Interviewer: The target is a thioredoxin family protein from Chloroflexota: MEVKLILAERCGHHDEARSLIQEAFGDVGITDVEVQEKVVRTEEDALEAKCLGSPTIRVDGFDVEYQEREPDETSAGCRYFNTPAGWKPLPEKGMLVRALQRAKERAAAQ

The starting nanobody, numbered sequentially along its chain, is: QVQLQESGGGLVQAGGSLRLSCAASGNAIRRLSIGWYRQAPGKEREFVAAITVFGDITYADSVKGRFTISRDNAKNTVYLQMNSLKPEDTAVYYCASRTLDYWGQGTQVTVSS

Modelled complex:
């Protein structure tokens, strides 16, 4: 399992995103995964990194919000996530937990 | 640079319906996740509904069952169908992109009792 956190230099919530991932690891029982971080500055950097705005969290290359569906556009801007309370600058922890659980299930089926 | 424009606001009696439209410059709506927000006088802007580029939908609890968000990429438009309107729905309605970098100018919705 590979977990990547892509952050934009000009956007906030970096530490909150890091903490949220660690909380989700705790909820799923993941202990041996190091989060790979990348910071982007420009739209060109974002395109190369497949950043969908900051934060972008990818589990085995899949975005935690969109999963196997990949948007055409990237962004070095600040990202908002669909949550039951509306668009928020961080995803709900449950979104991360579901993505991590799917990755565990994929690994177990191989 | 993308510009968003709302339309379809107006005056309606309680229990009535309106449909708001959000269009993007450069035929860009197909590339955007769009949310609707509203702001009543003296209140903070609040979330109403959102739809992603893939059609995933979220509603605020206060509008569930009454409002329907949809997208029509061929017409370059996201719609907010507002049914069973209440005086409490009176506000300026804004559409915005997922990064909240692009906002429309707003359209007034007034619901009279």
């Amino acid at each position: 399992m590979e977990v990547k956190l892509i952050l934009a230099e000009r956007c906030g919530h970096h530490d909150e995103a890091r903490s949220l991932i660690q909380e989700a690891f705790g909820d799923v029982g993941i202990t041996d995964v190091e989060v790979q971080e990348k910071v982007v500055r420009t739209e060109e950097d974002a395109l190369e990194a497949k950043c969908l705005g900051s934060p972008t969290i990818r589990v085995d290359g899949f975005d935690v919000e969109y999963q196997e569906r990949e948007p055409d556009e990237t962004s070095a801007g600040c990202r908002y996530f669909n949550t039951p309370a509306g668009w928020k600058p961080l995803p709900e922890k449950g979104m991360l937990v579901r993505a991590l659980q799917r990755a565990k299930e994929r690994a177990a089926a191989q | 640079q993308v510009q968003l424009q709302e339309s379809g606001g107006g005056l309606v009696q309680a229990g009535g319906s309106l449909r708001l439209s959000c269009a993007a410059s450069g035929n860009a709506i197909r590339r955007l996740s769009i949310g609707w927000y509203r702001q009543a006088p003296g209140k903070e802007r609040e979330f109403v509904a959102a739809i992603t580029v893939f059609g995933d939908i979220t509603y605020a609890d206060s509008v569930k069952g009454r409002f329907t968000i949809s997208r029509d990429n061929a017409k370059n438009t996201v719609y907010l169908q507002m049914n069973s309107l209440k005086p409490e729905d009176t506000a300026v309605y804004y559409c915005a992109s997922r990064t909240l970098d692009y906002w429309g100018q707003g359209t007034q919705v007034t619901v009279s009792s």

Designer: All structures and outcomes here are computed predictions, which real binding may not follow.

Interviewer: Would R31V with F54W likely compromise the binder's hold on the target?

Designer: Yes, the predicted hold weakens, and no reliable pose emerges. In the starting binder, R31 in CDR1 forms a salt bridge with target E73, while F54 in CDR2 rests against target Y66, R69, E70 and P71. Valine gives up the charge and tryptophan may crowd the ring's site, so either could be responsible.

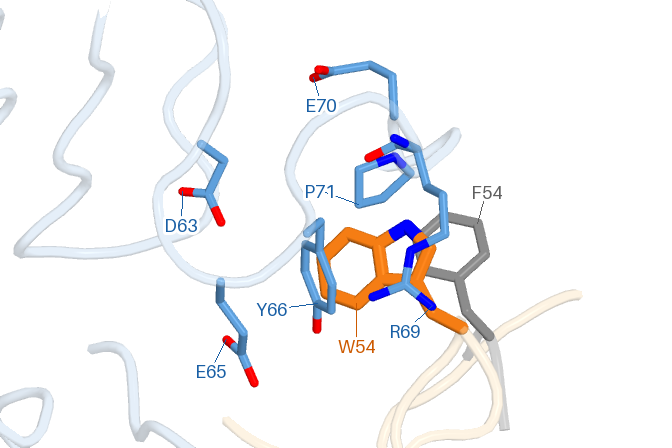
F54W overlaid on the earlier pose near target Y66, R69, E70 and P71, with the old side chain gray, the new orange and target residues blue. Here and below, any dashes link polar atoms that lie close in one sampled model; only those that persist from model to model count as bonds in the text.

Interviewer: Is the G55D, T99N mutant predicted to bind more strongly than the running best?

Designer: Yes, and it becomes the running best. Position 55 in CDR2 has no lasting contact before or after. In CDR3, T99 lay against target C78, whereas N99 only grazes C78 and Y80. Binder T58 gains a hydrogen bond to target N82, and binder T52 leaves target Y66. The mutated residues' own contacts don't explain the gain.

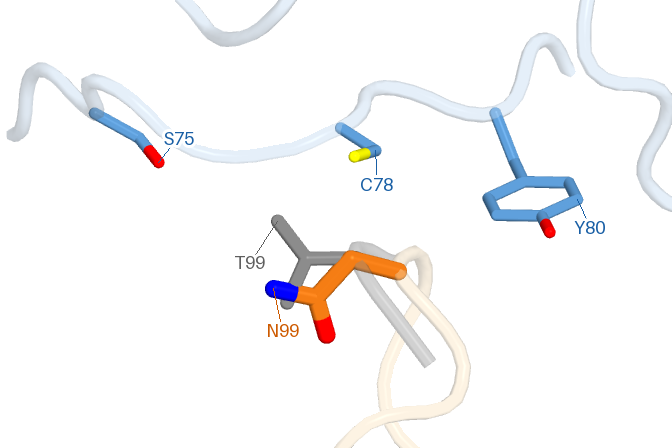
T99N beside target S75, C78 and Y80.

Interviewer: How does A50D, F54I, R98K stack up against the running best?

Designer: Far behind on predicted binding, with no dependable pose. Binder R98 in CDR3 had a salt bridge to target E65, hydrogen bonds to Y66 and the Y80 backbone, and packing against Y80 and W87. Lysine probably cannot reproduce that network. But the mutant also loses the F54 ring and puts a charge where A50 touched target W87.

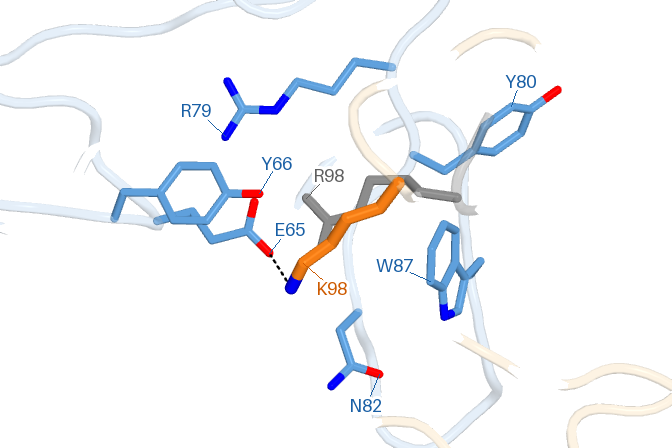
R98K among target E65, Y66, R79, Y80, N82 and W87.

Interviewer: Would V53P, L100R, D101Q bind more weakly or more strongly?

Designer: Much more strongly, the prediction says, so all three stay. Position 53 still just brushes target Y66. In CDR3, R100 gives up leucine's packing on target Y80 and W87, which Q101 now lightly touches. Binder A96 replaces A50 against W87, T52 returns to Y66, and R98 reaches target F81, though T58 loses its hydrogen bond. CDR3 may be settling into a better fit, but no single mutation can take the credit.

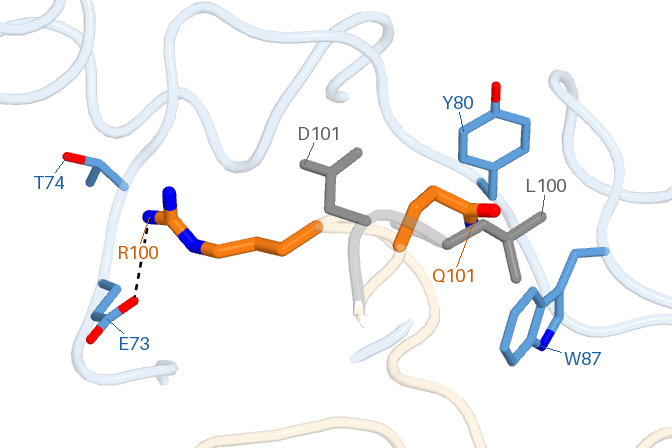
L100R and D101Q near target E73, T74, Y80 and W87, with the old binder overlaid on the new pose.

Interviewer: Is D56F likely to loosen the hold?

Designer: Yes, severely in the prediction, which finds no convincing pose. D56 in CDR2 made a salt bridge with target R69. Phenylalanine replaces that charge with a bulky, oily ring, so the result suggests the pairing matters.

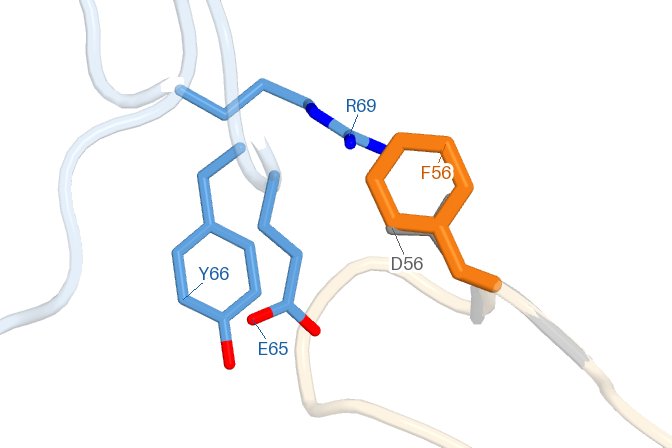
D56F overlaid on the earlier pose, near target E65, Y66 and R69.

Interviewer: Does G35D with P53N make a stronger binder?

Designer: No, it is predicted to be far weaker, and its placement is uncertain. Binder G35 only skimmed target W87, and P53 only skimmed target Y66. Aspartate may force a charge into a tight spot by the tryptophan, or losing proline may relax CDR2.

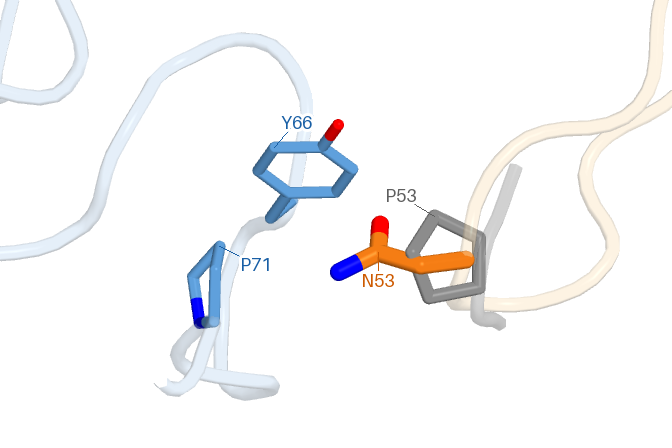
P53N overlaid on the earlier pose, near target Y66 and P71.

Interviewer: Where does A96L stand against the running best?

Designer: Ahead in predicted binding, so it is carried forward. Alanine at this CDR3 position already touched target W87, and leucine keeps that contact, presumably covering more of the ring. Binder Q101 now also packs against W87, T58 meets target P84, and R98 adds a hydrogen bond to target N82.

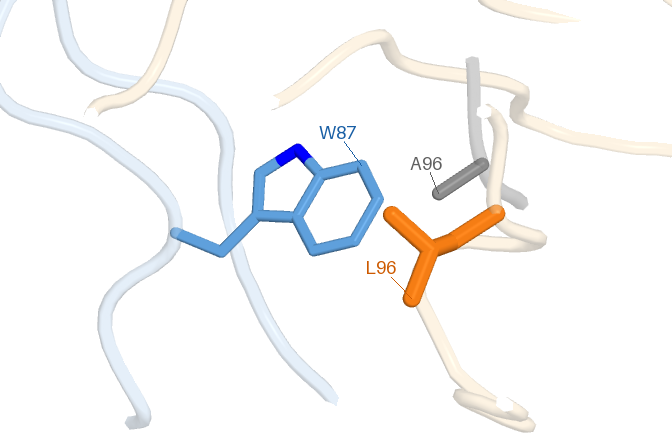
A96L beside target W87.

Interviewer: Would I57T bind more weakly or more strongly?

Designer: Probably neither; the predictions are roughly equal, and I57 stays. Neither side chain at this CDR2 position keeps up any contact with the target, which may be why the swap matters so little.

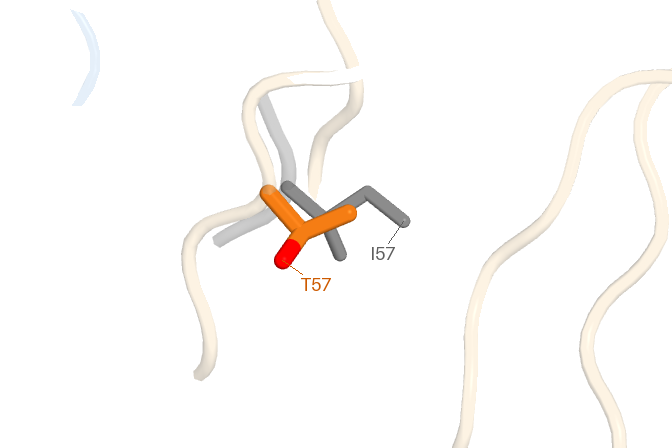
I57T, with no target residue close enough to draw.

Interviewer: Would G35V, T52N and F54H together compromise the hold?

Designer: Yes, the computed hold is far weaker, with no trustworthy pose. Binder T52 and F54 both leaned on target Y66, and their more polar replacements may suit that ring less well. Valine also adds bulk where G35 grazed target W87. These effects can't be separated.

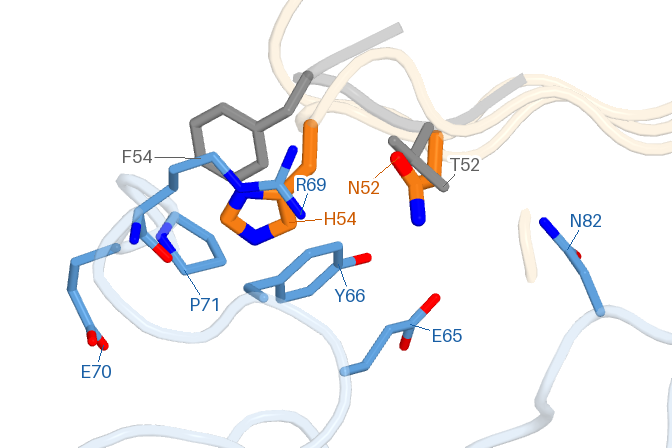
F54H and T52N overlaid on the earlier pose, near target Y66, R69, E70, P71 and N82.

Interviewer: Is R31L, R98K, N99D a stronger binder than the running best?

Designer: No, it is expected to be much weaker, and it lacks a settled pose. Leucine cannot keep R31's salt bridges to target D72 and E73, and lysine offers fewer hydrogen-bonding options than R98. Binder N99 had come to pack against target R79 and hydrogen-bond to the Y80 backbone, which aspartate might disturb. Any of the three could contribute.

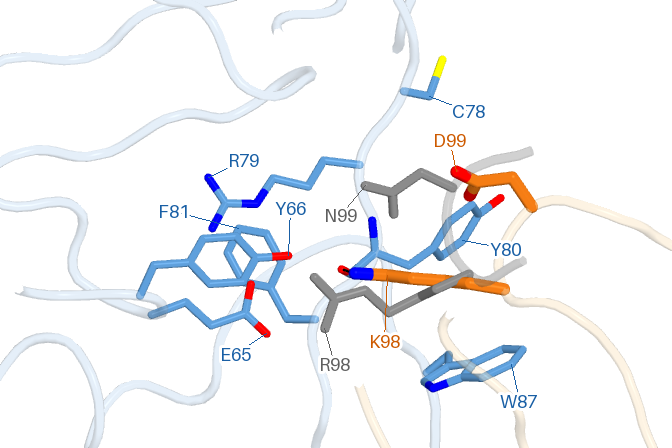
R98K and N99D near target E65, Y66, C78, R79, Y80 and W87.

Interviewer: How does L96M compare on binding?

Designer: It is predicted to fall far behind. Leucine sat against target W87, whereas methionine hardly reaches it. Binder A50 picks up W87, but F47 loses target P84, T52 loses Y66, and F54 loses E70. Since leucine outdoes both alanine and methionine, its branched shape seems to matter beyond simply being hydrophobic.

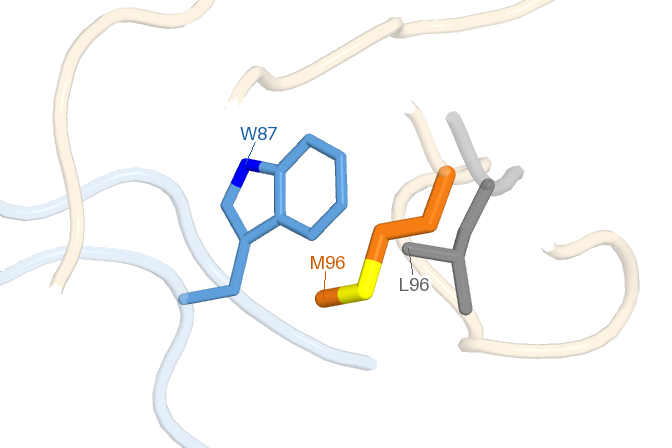
L96M beside target W87.

Interviewer: Would F54K, D56W, S97F come out weaker or stronger?

Designer: Much weaker, most likely, and no clear pose is found. Lysine replaces the F54 ring with a positive charge near target R69, while tryptophan removes D56's salt bridge to that same arginine. Binder S97, which only brushed target W87, becomes far bulkier. The result is consistent with D56F, though all three may play a part.

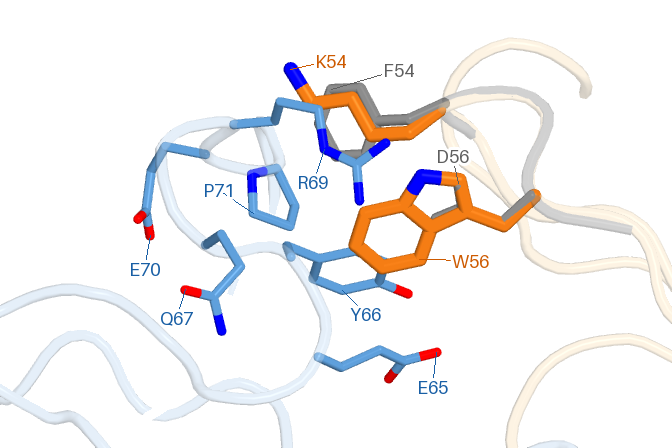
F54K and D56W overlaid on the earlier pose, near target E65, Y66, R69, E70 and P71.

Interviewer: Would I34M with R98Q weaken the grip?

Designer: Yes, sharply according to the prediction, leaving the pose unresolved. I34 in CDR1 had only a glancing contact with target W87. Glutamine is shorter than R98 and neutral, so it cannot form the salt bridge to target E65. That seems the likelier cause, though it isn't isolated.

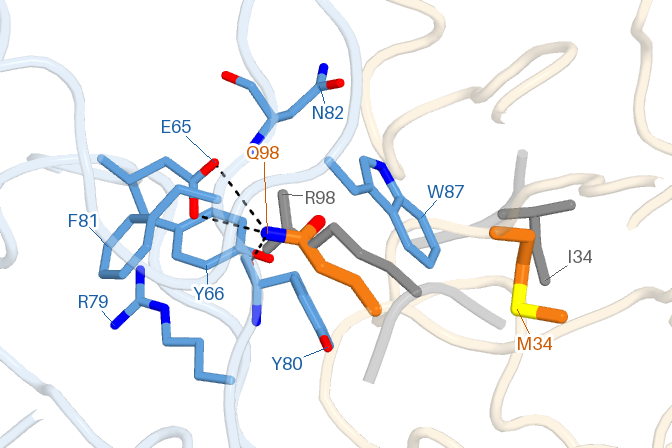
R98Q and I34M near target E65, Y66, Y80, F81, N82 and W87.

Interviewer: Is N27D a stronger binder?

Designer: No, it is modelled as weaker. N27 in CDR1 hydrogen-bonded to target E73, whereas aspartate puts a negative charge beside that glutamate, probably repelling it. Farther away, binder T58 loses target T83 and P84, and F47 also loses P84, although A50 gains W87.

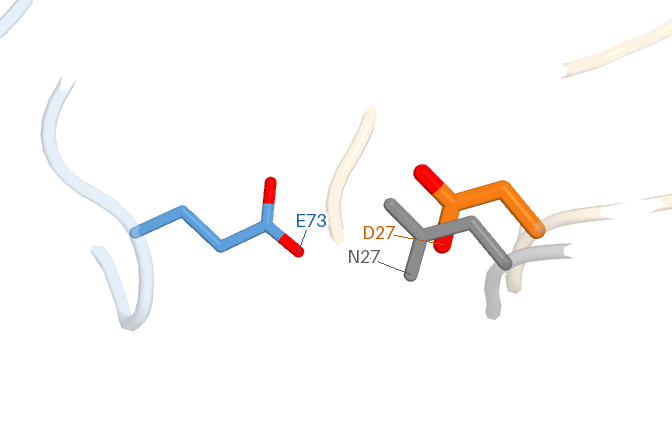
N27D beside target E73.

Interviewer: How does T58H stack up?

Designer: Far behind in predicted binding, with no firm placement. T58 in CDR2 nestled against the target's N82, T83 and P84 loop. Histidine's ring may be too large for a spot that suits the compact threonine.

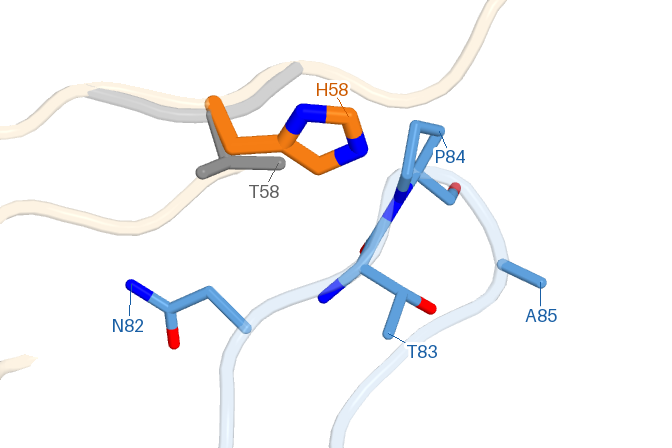
T58H overlaid on the earlier pose, near target N82, T83, P84 and A85.

Interviewer: Would R31K, F54L, Y59W bind more weakly or more strongly?

Designer: Far more weakly, by prediction, and without a credible pose. Lysine keeps R31's charge but may not bridge both target D72 and E73. Leucine lacks the flat face that F54 laid against the target around Y66 and P71, and tryptophan enlarges Y59, which just grazed target P84. Their individual effects are unknown.

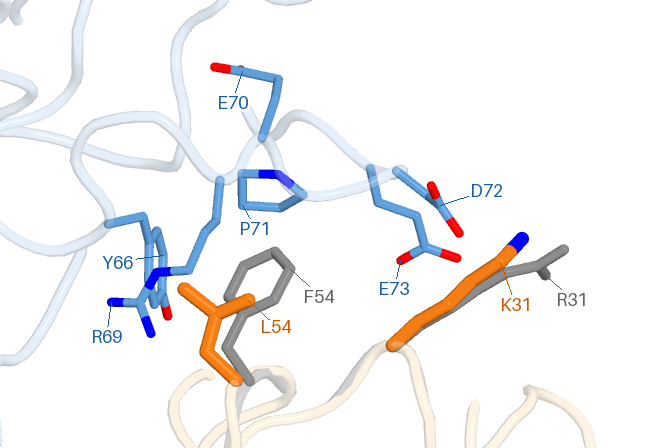
F54L and R31K overlaid on the earlier pose, near target Y66, R69, P71, D72 and E73.

Interviewer: Which design is best overall?

Designer: The one carrying V53P, G55D, A96L, T99N, L100R and D101Q. It has a confidently modelled interface and is predicted to bind far better than the start: QVQLQESGGGLVQAGGSLRLSCAASGNAIRRLSIGWYRQAPGKEREFVAAITPFDDITYADSVKGRFTISRDNAKNTVYLQMNSLKPEDTAVYYCLSRNRQYWGQGTQVTVSS

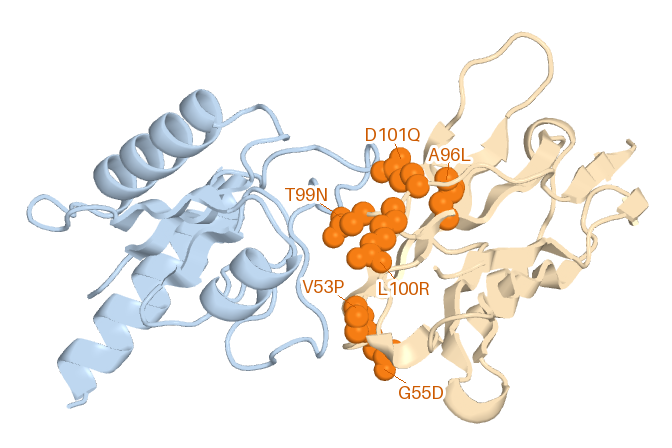
The final complex, with the target pale blue, the binder pale orange and side chains that differ from the start as orange spheres.

Interviewer: What does this target want from a binder?

Designer: The predictions favor close packing around target W87, supplied by binder L96, Q101 and the framework aromatics Y37 and F47. They also favor matched charges: binder D56 against target R69, R30 and R31 against the acidic D72–E73 stretch, and R98 against E65. R98 also hydrogen-bonds to target Y66, N82 and the Y80 backbone, and binder N99 bonds to that backbone too. Binder S33, T52 and F54 gather around target Y66, compact T58 fits the N82–P84 loop, and neutral N27 suits E73.

The clearest things to avoid, each seen alone, are methionine at binder position 96, phenylalanine at 56, histidine at 58 and aspartate at 27. Every mutant replacing R31, F54 or R98 also falls behind, but always alongside other mutations, so the predictions favor keeping those three with less certainty about what each contributes.